# Antibody Fv variants against acyl-coenzyme A thioesterase 13

Target, acyl-coenzyme A thioesterase 13 from Aculeata: MCKTKFIRSFLDNILKKTNFAQCLQKLQIVSAGNGNCKAELVVSEEHLNIYGLLHGGFTSTLVDAVSTYALLTHEKNNEHKPGVSLNLNITFMKPALSGELITINARTIRVGRTEAFISIDITKNEGKDIIVNGSHIKFIGK

Starting Fv: VH: QVQLVQSGAEVKKPGSSVKVSCKASGGDFSSSFIHWVRQAPGQGLEWIGRIGPRSGRTNYNQKFKGRATITADKSTSTAYMELSSLRSEDTAVYYCARQGIRKADLLDYWGQGTLVTVSS VL: QIQLTQSPSSLSASVGDRVTITCSASSSVSNMYWYQQKPGKAPKAWIYYTSKLESGVPSRFSGSGSGTDYTLTISSLQPEDFATYYCQQKYNNLFTFGGGTKVEIK

The two are predicted to dock like this:
């Protein structure tokens, strides 16, 4: 089921309410639903490290955020819980530069009773170059 | 296609306030930034500030902080700039301009400008 | 706040001339953006990311630079290039424009 509008509203709300999330203000939700989320971002000056490359901490924030959006759309996440992180594993493979379009794809692999497992990649050049592979385990129990 | 249409020219007395509107169409208002830039007769461009309609957050040129107030209404896709305590040196054409998310810090579309004349 | 100084403030050149406009920042910036403004009109986006031409900008225009020093070059000046050109930067969410360079055709 398409949940793109729901996820866009969710992102808008956190952008209004928190200072940390301001780094996501240029993030575009392309599609979301059925435990999946695809987002895009054109890398800008504020996203760079001291070497002029896409900042690893910001990249980790994209993995965290977009994987959470994917989880929110999964049918087995009945209560629409964003959860809290138990494990965030990220492998950085290629750099990205200012002006490059990156695509963040998150896929919910499994939703258990208390934990959810999400797979993420970040790519550039229309999916040809993998910047990041990641996994995210989130607690969604009580 | 993105268009920015501004409110009409205004004549104001010193000490008063002016509020200029900027209605956007043809783009995603929420995911862009709206800037205000002025140009006094025969002078260059001067940045006043911007608003991100998605977050409601603003940034101002320090010169105008305390006098300029930038707001946005997402339901009407309209941004506003209010300048208070007007002086004759505030006579200028006031532009709104859009900063999209795909060309970094480029102001890619501009309104037609609103002449504000401050005279006694 | 970063100041941008454009040089020259005005110039006159003949059709076919190579014209170079400079924009110097008071401290290092990541990129420069350029606008063309004709009399009585709003500015138009011209160059972004220092060197990328906006759609519809003739290939005789180019941008370059890094750090504090940036340029806009017109390789072969045409009559329609009569305008004022402004540079612009952003640092810490604050924007500034250069003072402008007026290009006049002899």
């Amino acid at each position: 089921m398409c949940k793109t509008k729901f996820i866009r509203s969710f992102l808008d709300n956190i952008l209004k309410k928190t200072n940390f999330a301001q780094c996501l203000q240029k993030l575009q939700i392309v599609s979301a639903g059925n435990g999946n989320c695809k987002a895009e971002l054109v890398v800008s000056e504020e996203h760079l490290n001291i070497y002029g490359l896409l900042h690893g901490g910001f990249t980790s924030t994209l993995v965290d955020a977009v994987s959470t959006y994917a989880l929110l759309t999964h049918e087995k996440n009945n209560e629409h819980k964003p959860g809290v992180s138990l494990n965030l594993n990220i492998t950085f493979m290629k750099p990205a530069l200012s002006g490059e379009l990156i695509t963040i794809n998150a896929r919910t692999i499994r939703v258990g009773r208390t934990e959810a497992f999400i797979s993420i990649d970040i790519t550039k050049n229309e999916g040809k170059d993998i910047i990041v592979n990641g996994s995210h385990i989130k607690f969604i129990g009580k | 296609q993105v268009q920015l249409v501004q409110s009409g020219a205004e004549v104001k007395k010193p000490g008063s306030s002016v509020k200029v509107s900027c209605k956007a169409s043809g783009g995603d208002f929420s995911s862009s930034f709206i800037h205000w830039v002025r140009q006094a007769p025969g002078q260059g461009l001067e940045w006043i500030g911007r608003i991100g309609p998605r977050s409601g957050r603003t940034n101002y040129n320090q010169k105008f902080k305390g006098r300029a107030t930038i707001t946005a209404d997402k339901s009407t896709s309209t941004a506003y700039m209010e300048l208070s305590s007007l002086r004759s040196e505030d006579t200028a054409v006031y532009y709104c301009a859009r900063q999209g998310i795909r060309k970094a810090d480029l102001l890619d579309y501009w309104g037609q400008g609103t002449l504000v004349t401050v005279s006694s | 706040q970063i100041q941008l100084t454009q040089s020259p403030s005005s110039l006159s050149a003949s059709v076919g001339d190579r014209v170079t406009i400079t924009c110097s920042a008071s401290s290092s910036v990541s990129n420069m953006y350029w606008y063309q403004q004709k009399p009585g009109k709003a500015p138009k986006a011209w160059i972004y990311y220092t060197s990328k031409l906006e759609s519809g900008v003739p290939s005789r225009f180019s941008g370059s630079g890094s750090g504090t020093d940036y340029t806009l070059t017109i390789s072969s000046l045409q009559p329609e290039d009569f305008a004022t050109y402004y540079c612009q930067q952003k640092y810490n969410n604050l924007f500034t424009f250069g003072g402008g360079t007026k290009v006049e055709i002899k």

Heavy- and light-chain residues carry the prefixes H: and L:, target residues have no prefix, and numbering is sequential along each chain. Both the structures and the binding outcomes drawn from them were computed, not measured.

The site spanned helix, loop and strand. CDR-H2 lay against the largely helical stretch from Asp12 to Gln22, while CDR-H1 and CDR-H3 met the segment bearing Gln25, Lys26 and Gln28. CDR-H3 also reached Glu40 on a strand, and the light chain faced the acidic pair Glu45 and Glu46. Each candidate was built from and compared with the current lead, initially the starting Fv.

## H:I101L

The H:I101L change was predicted to help binding. In CDR-H3, leucine rested against Lys26 and Gln28 just as isoleucine had, so the local contacts did not explain the gain. A hydrogen bond appeared elsewhere, between L:Asn31 and Ser98, possibly reflecting a small shift in fit. This candidate became the current lead.

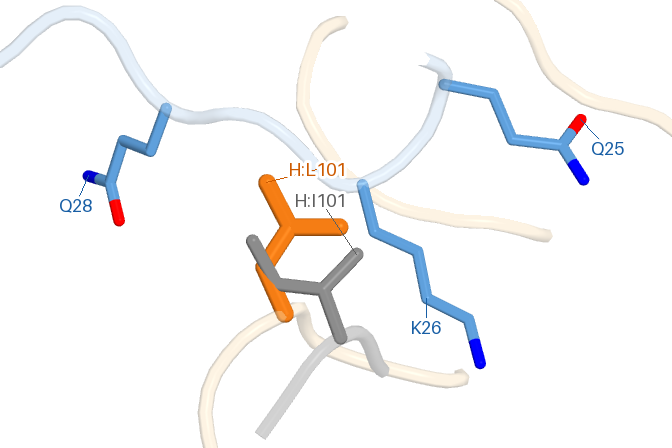
H:I101L beside Gln25, Lys26 and Gln28, with the old side chain in gray, the new one in orange and target residues in blue. These views use one predicted model apiece and draw its polar contacts as dashes; only those that persist from model to model count as bonds in the text.

## H:F33V + H:S55R + L:Y91R

For the H:F33V + H:S55R + L:Y91R variant, the predicted affinity declined sharply. H:Phe33 in CDR-H1 had lain against Gln25 and H:Ser55 in CDR-H2 against Leu15, whereas L:Tyr91 in CDR-L3 had no consistent partner. The candidate could not be placed reliably on the target. Losing the ring at Gln25 or crowding Leu15 with arginine may have contributed, but the effects were not separable.

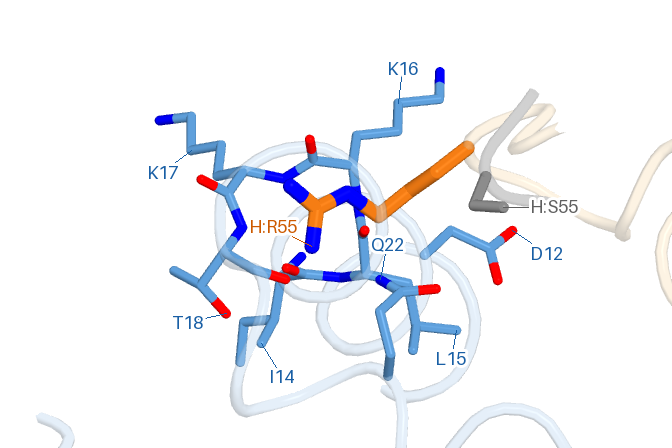
H:S55R overlaid on the earlier design's pose, near Asp12, Leu15, Lys16 and Gln22.

## H:R57K + H:D105I + L:N92Q

Against the target, H:R57K + H:D105I + L:N92Q made for a much worse predicted binder. H:Arg57 in CDR-H2 had hydrogen-bonded to Asn19 and the backbone of Leu15 and Lys16, and H:Asp105 in CDR-H3 had formed a salt bridge with Lys26. L:Asn92 had made no stable contact. No dependable binding mode emerged. Lysine lacks arginine's broad array of hydrogen-bond donors and isoleucine cannot pair with a charge, so either could have been costly.

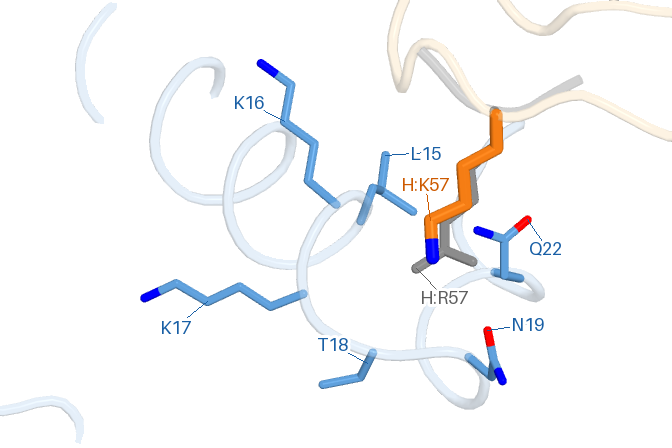
H:R57K with the Leu15 to Asn19 segment and Gln22.

## H:R57L

Computed binding placed H:R57L below the current lead. The leucine side chain could offer none of arginine's hydrogen bonds to Asn19 and the nearby backbone, and the orientation of the Fv became uncertain. Arginine had also leaned on Gln22, but a hydrocarbon side chain alone was apparently an inadequate substitute.

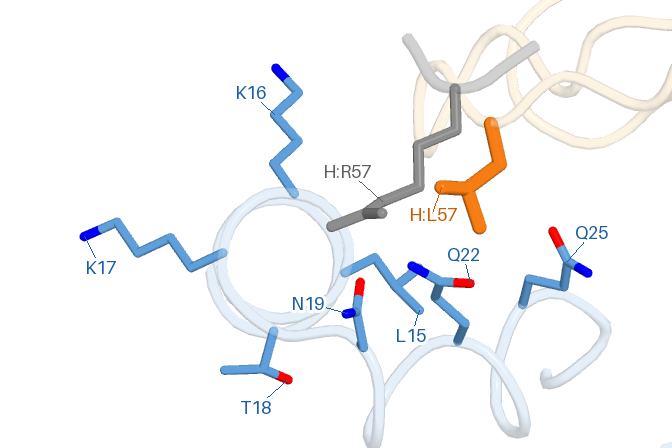
H:R57L near Leu15, Lys16, Asn19, Gln22 and Gln25.

## H:F33S

The H:F33S change was predicted to hurt binding severely. Phenylalanine had presented a broad, flat surface to Gln25, and with serine no convincing complex was obtained. A small polar residue probably left that part of the interface underfilled.

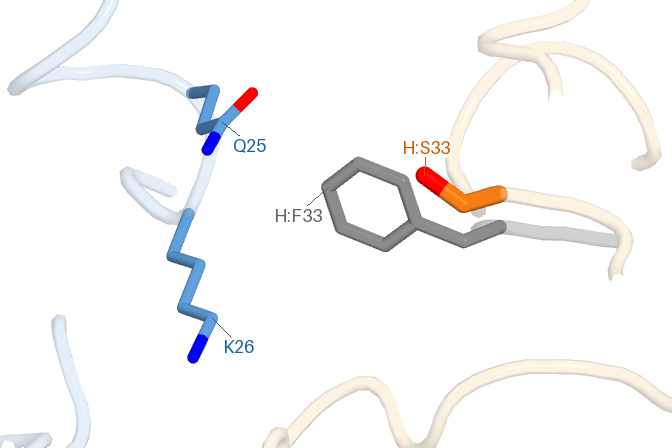
H:F33S superimposed on the earlier design's pose, with Gln25 and Lys26.

## L:Y91I

For the L:Y91I variant, the modelled affinity held steady. Neither tyrosine nor isoleucine touched the target consistently, which plausibly explained why a branched aliphatic residue could replace the ring. The change was not carried forward.

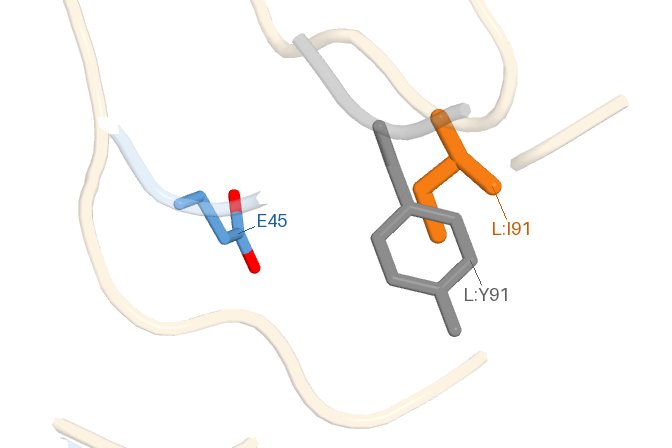
L:Y91I and target residue Glu45.

## H:R102G

Against the target, H:R102G made for a far weaker binder in the predictions. H:Arg102 in CDR-H3 had formed a salt bridge with Glu40 and a hydrogen bond with Gln28. Glycine removed the side chain responsible, and the candidate had no well-defined placement. Added loop flexibility may have compounded the loss.

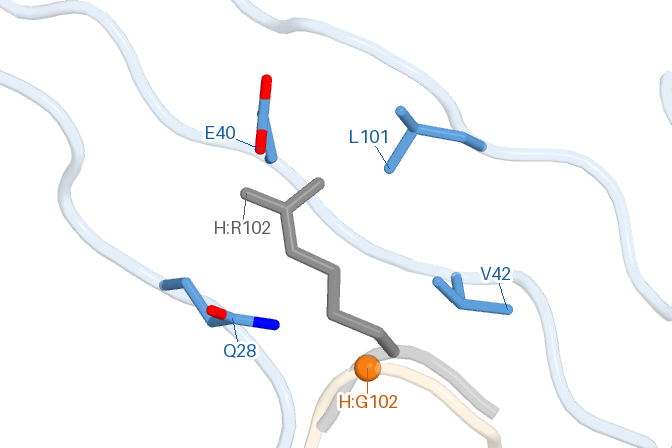
H:R102G with Gln28, Glu40, Val42 and Leu101 of the target.

## H:R57F

Computed binding put H:R57F far below the current lead. The phenyl ring supplied bulk but no donors for Asn19 or the backbone of Leu15 and Lys16, and no reliable complex resulted. Together with the leucine candidate, this suggested that the position depended on polar interactions, with a rigid ring perhaps harder still to accommodate.

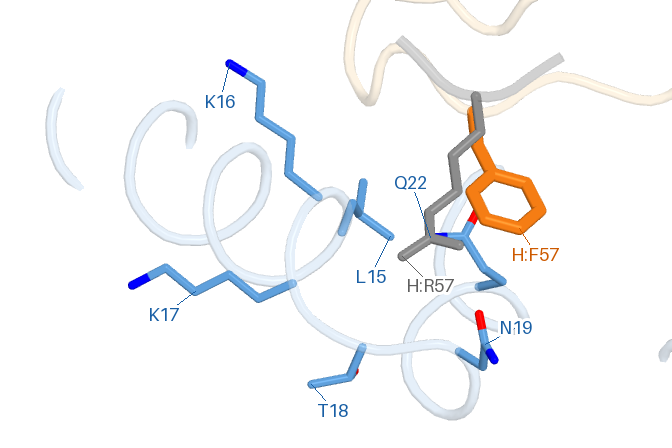
H:R57F beside Leu15, Lys16, Thr18, Asn19 and Gln22.

## H:R54D + H:R57E + H:R102L

The combined H:R54D + H:R57E + H:R102L change was expected to hurt binding greatly. H:Arg54 in CDR-H2 had paired with Asp12 and hydrogen-bonded to the backbone of Gln25 and Leu27, while the other arginines had engaged the Asn19 region and Glu40. The new arrangement was unresolved. Carboxylates would be poorly matched to Asp12 and to backbone carbonyls, and leucine could not pair with Glu40, but no single change could be blamed.

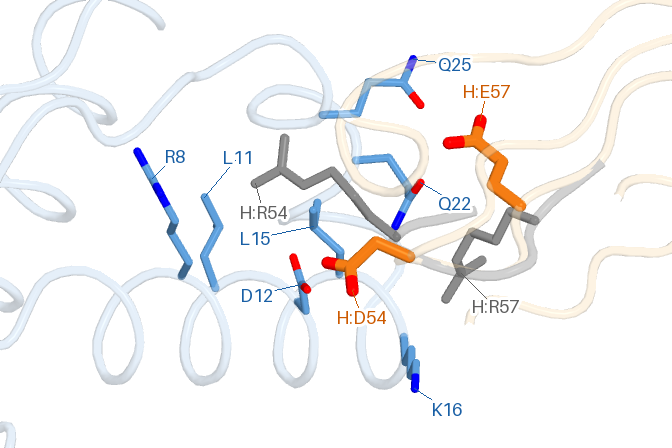
H:R54D + H:R57E laid onto the earlier design's pose, near Asp12, Leu15, Lys16, Gln22 and Gln25.

## H:F33Y

For the H:F33Y variant, the predicted affinity fell steeply. Tyrosine added only a hydroxyl to the ring that had met Gln25, yet the Fv no longer adopted a clear position. The hydroxyl may have lacked room or a hydrogen-bond partner. Alongside the serine result, this implied a preference for a closely fitted nonpolar ring.

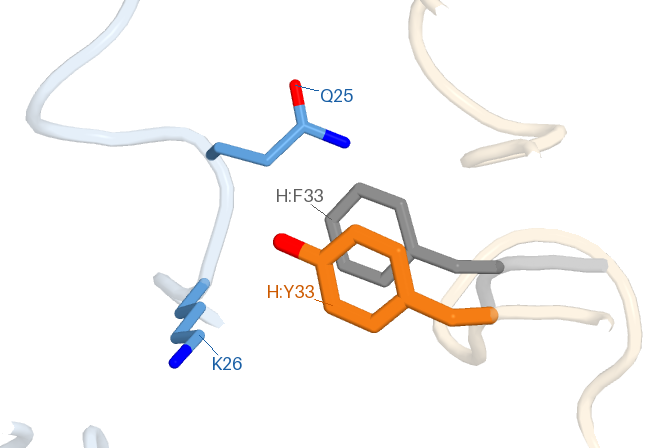
H:F33Y next to Gln25 and Lys26.

## L:Y91F

Against the target, L:Y91F made for an essentially unchanged predicted binder. Phenylalanine, like tyrosine and isoleucine, made no persistent contact, so the hydroxyl appeared dispensable in this background. The current lead kept its tyrosine.

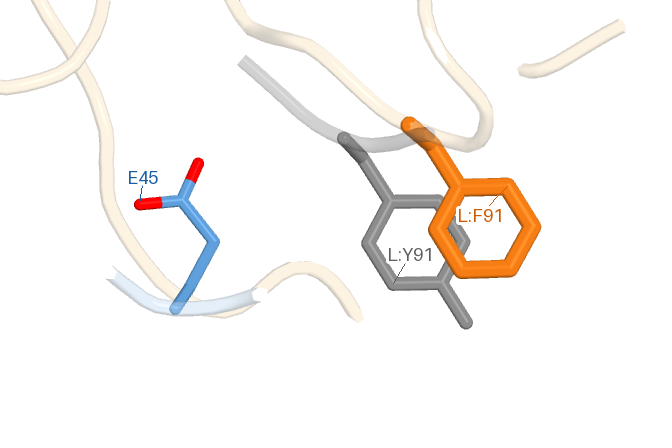
L:Y91F shown with Glu45.

## H:G52L

Computed binding placed H:G52L far above the current lead. Glycine in CDR-H2 had made no regular contact, whereas leucine packed against Gln25. H:Phe33 additionally reached Lys26, although the hydrogen bond from L:Asn31 to Ser98 was lost. The new side chain probably filled empty space beside Gln25, whose methylene groups can accept nonpolar packing. This candidate became the current lead.

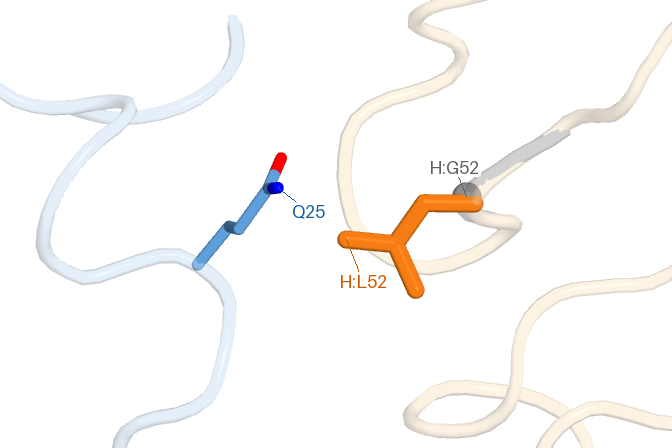
H:G52L beside Gln25.

## H:S55N + H:R102I + H:D105E

The H:S55N + H:R102I + H:D105E change hurt predicted binding substantially. In the current lead, H:Ser55 lay against Leu15, H:Arg102 only grazed Glu40, Val42 and Leu101, and H:Asp105 paired with Lys26. The candidate gave no trustworthy geometry. Glutamate preserved the charge but lengthened the side chain, asparagine added bulk, and isoleucine removed a charge near Glu40; which mattered most remained unknown.

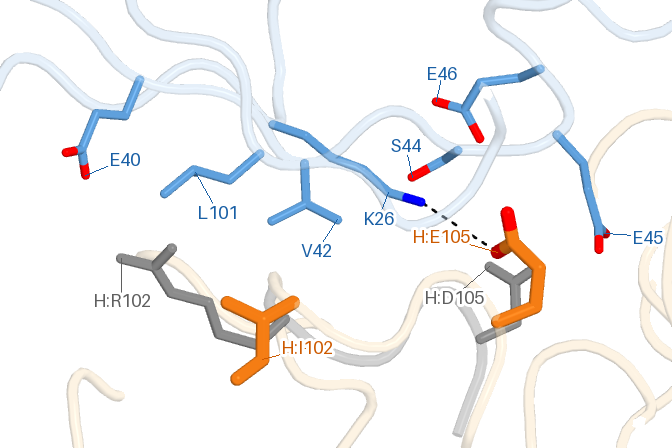
H:D105E + H:R102I with target residues Lys26, Glu40, Val42, Glu45, Glu46 and Leu101.

## H:D105Y

For the H:D105Y variant, the modelled affinity dropped markedly. Aspartate had formed a salt bridge with Lys26 while sitting close to the like-charged Glu45 and Glu46. With tyrosine, no credible complex was found. Any relief of repulsion was presumably outweighed by the lost ion pair, the added bulk, or both.

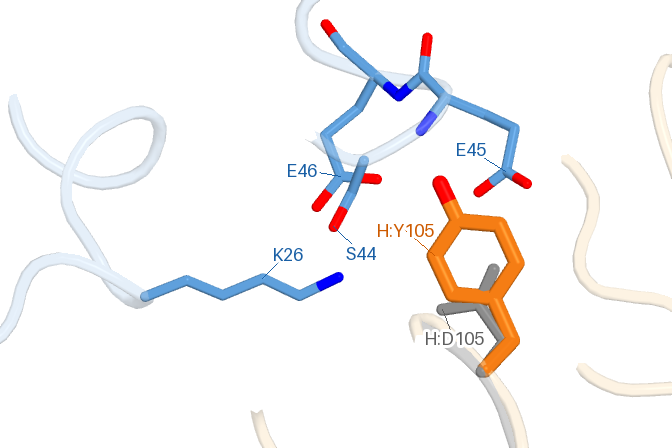
H:D105Y overlaid on the earlier design's pose, with Lys26, Ser44, Glu45 and Glu46.

## H:S31N + H:Q99E + H:L101I

Against the target, H:S31N + H:Q99E + H:L101I made for a better predicted binder. H:Asn31 in CDR-H1 retained serine's hydrogen bond to Gln28 and added packing against it. In CDR-H3, H:Glu99 formed a salt bridge with Lys26, which glutamine had merely brushed. The restored H:Ile101 kept the contact with Gln28 but gave up leucine's contact with Lys26.

Elsewhere, L:Asn31 regained its hydrogen bond to Ser98. Glu45 acquired a salt bridge with L:Lys90 and a hydrogen bond to the L:Asn92 backbone, and was no longer close to H:Asp105. Better charge pairing at Lys26 was a plausible contributor, although no change was tested alone in this background. All three were carried forward into the current lead.

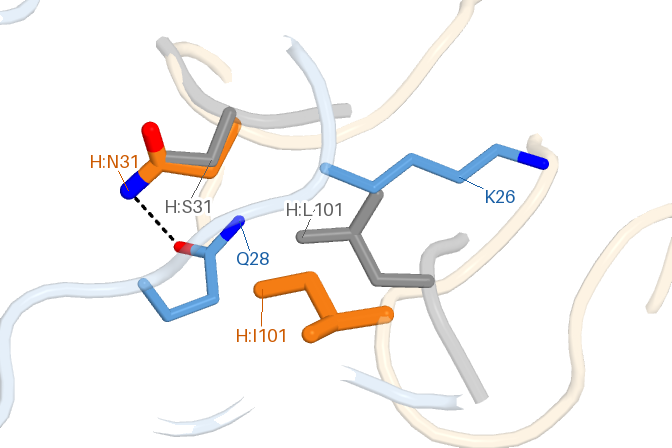
H:L101I + H:S31N with Lys26 and Gln28.

## L:K90V

Computed binding left L:K90V about level with the current lead. Lysine in CDR-L3 had formed salt bridges with Glu45 and Glu46 but also lay near the positive Lys26. Valine kept only the packing against Glu45. H:Asp105 gained a hydrogen bond to the Glu45 backbone and was no longer near Glu46, while L:Asn92 lost its bond to Glu45. Lost attraction and relieved repulsion may have roughly cancelled. The change was not retained.

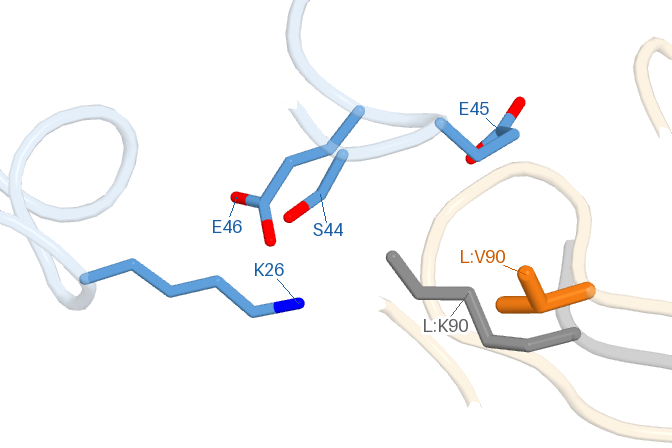
L:K90V among Lys26, Ser44, Glu45 and Glu46.

## H:S31N + H:G52L + H:Q99E

The best design overall differed from the starting Fv by H:S31N + H:G52L + H:Q99E. It was predicted to bind far better than the start, with a confidently modelled interface.

Final Fv: VH: QVQLVQSGAEVKKPGSSVKVSCKASGGDFSNSFIHWVRQAPGQGLEWIGRILPRSGRTNYNQKFKGRATITADKSTSTAYMELSSLRSEDTAVYYCAREGIRKADLLDYWGQGTLVTVSS VL: QIQLTQSPSSLSASVGDRVTITCSASSSVSNMYWYQQKPGKAPKAWIYYTSKLESGVPSRFSGSGSGTDYTLTISSLQPEDFATYYCQQKYNNLFTFGGGTKVEIK

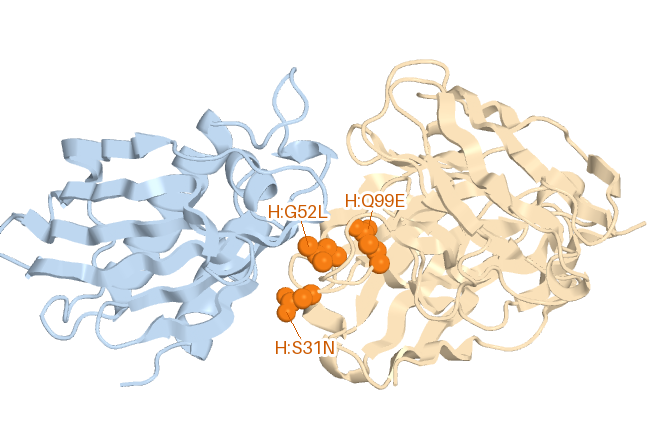
The whole final complex, with the target in pale blue, the binder in pale orange and side chains differing from the start as orange spheres.

The predictions favored close nonpolar packing around Gln25, supplied by H:Phe33 and H:Leu52, and acidic partners for Lys26, supplied by H:Asp105 and H:Glu99. They also favored arginine on either side, with H:Arg57 donating hydrogen bonds to Asn19 and the nearby backbone and H:Arg102 pairing with Glu40. H:Arg54 complemented Asp12 and H:Asn31 engaged Gln28, although these, like H:Glu99, were varied only in combination. Leucine and isoleucine at H:101 each covered Gln28 in improved candidates, and L:90 and L:91 tolerated the replacements tried.

The predictions disfavored a small polar residue or an added ring hydroxyl at H:33, hydrophobic residues at H:57, removal of the H:102 side chain, and a bulky neutral residue at H:105. Overall, they favored filling the space beside Gln25 while preserving the heavy chain's salt bridges and its hydrogen bonds to the target backbone.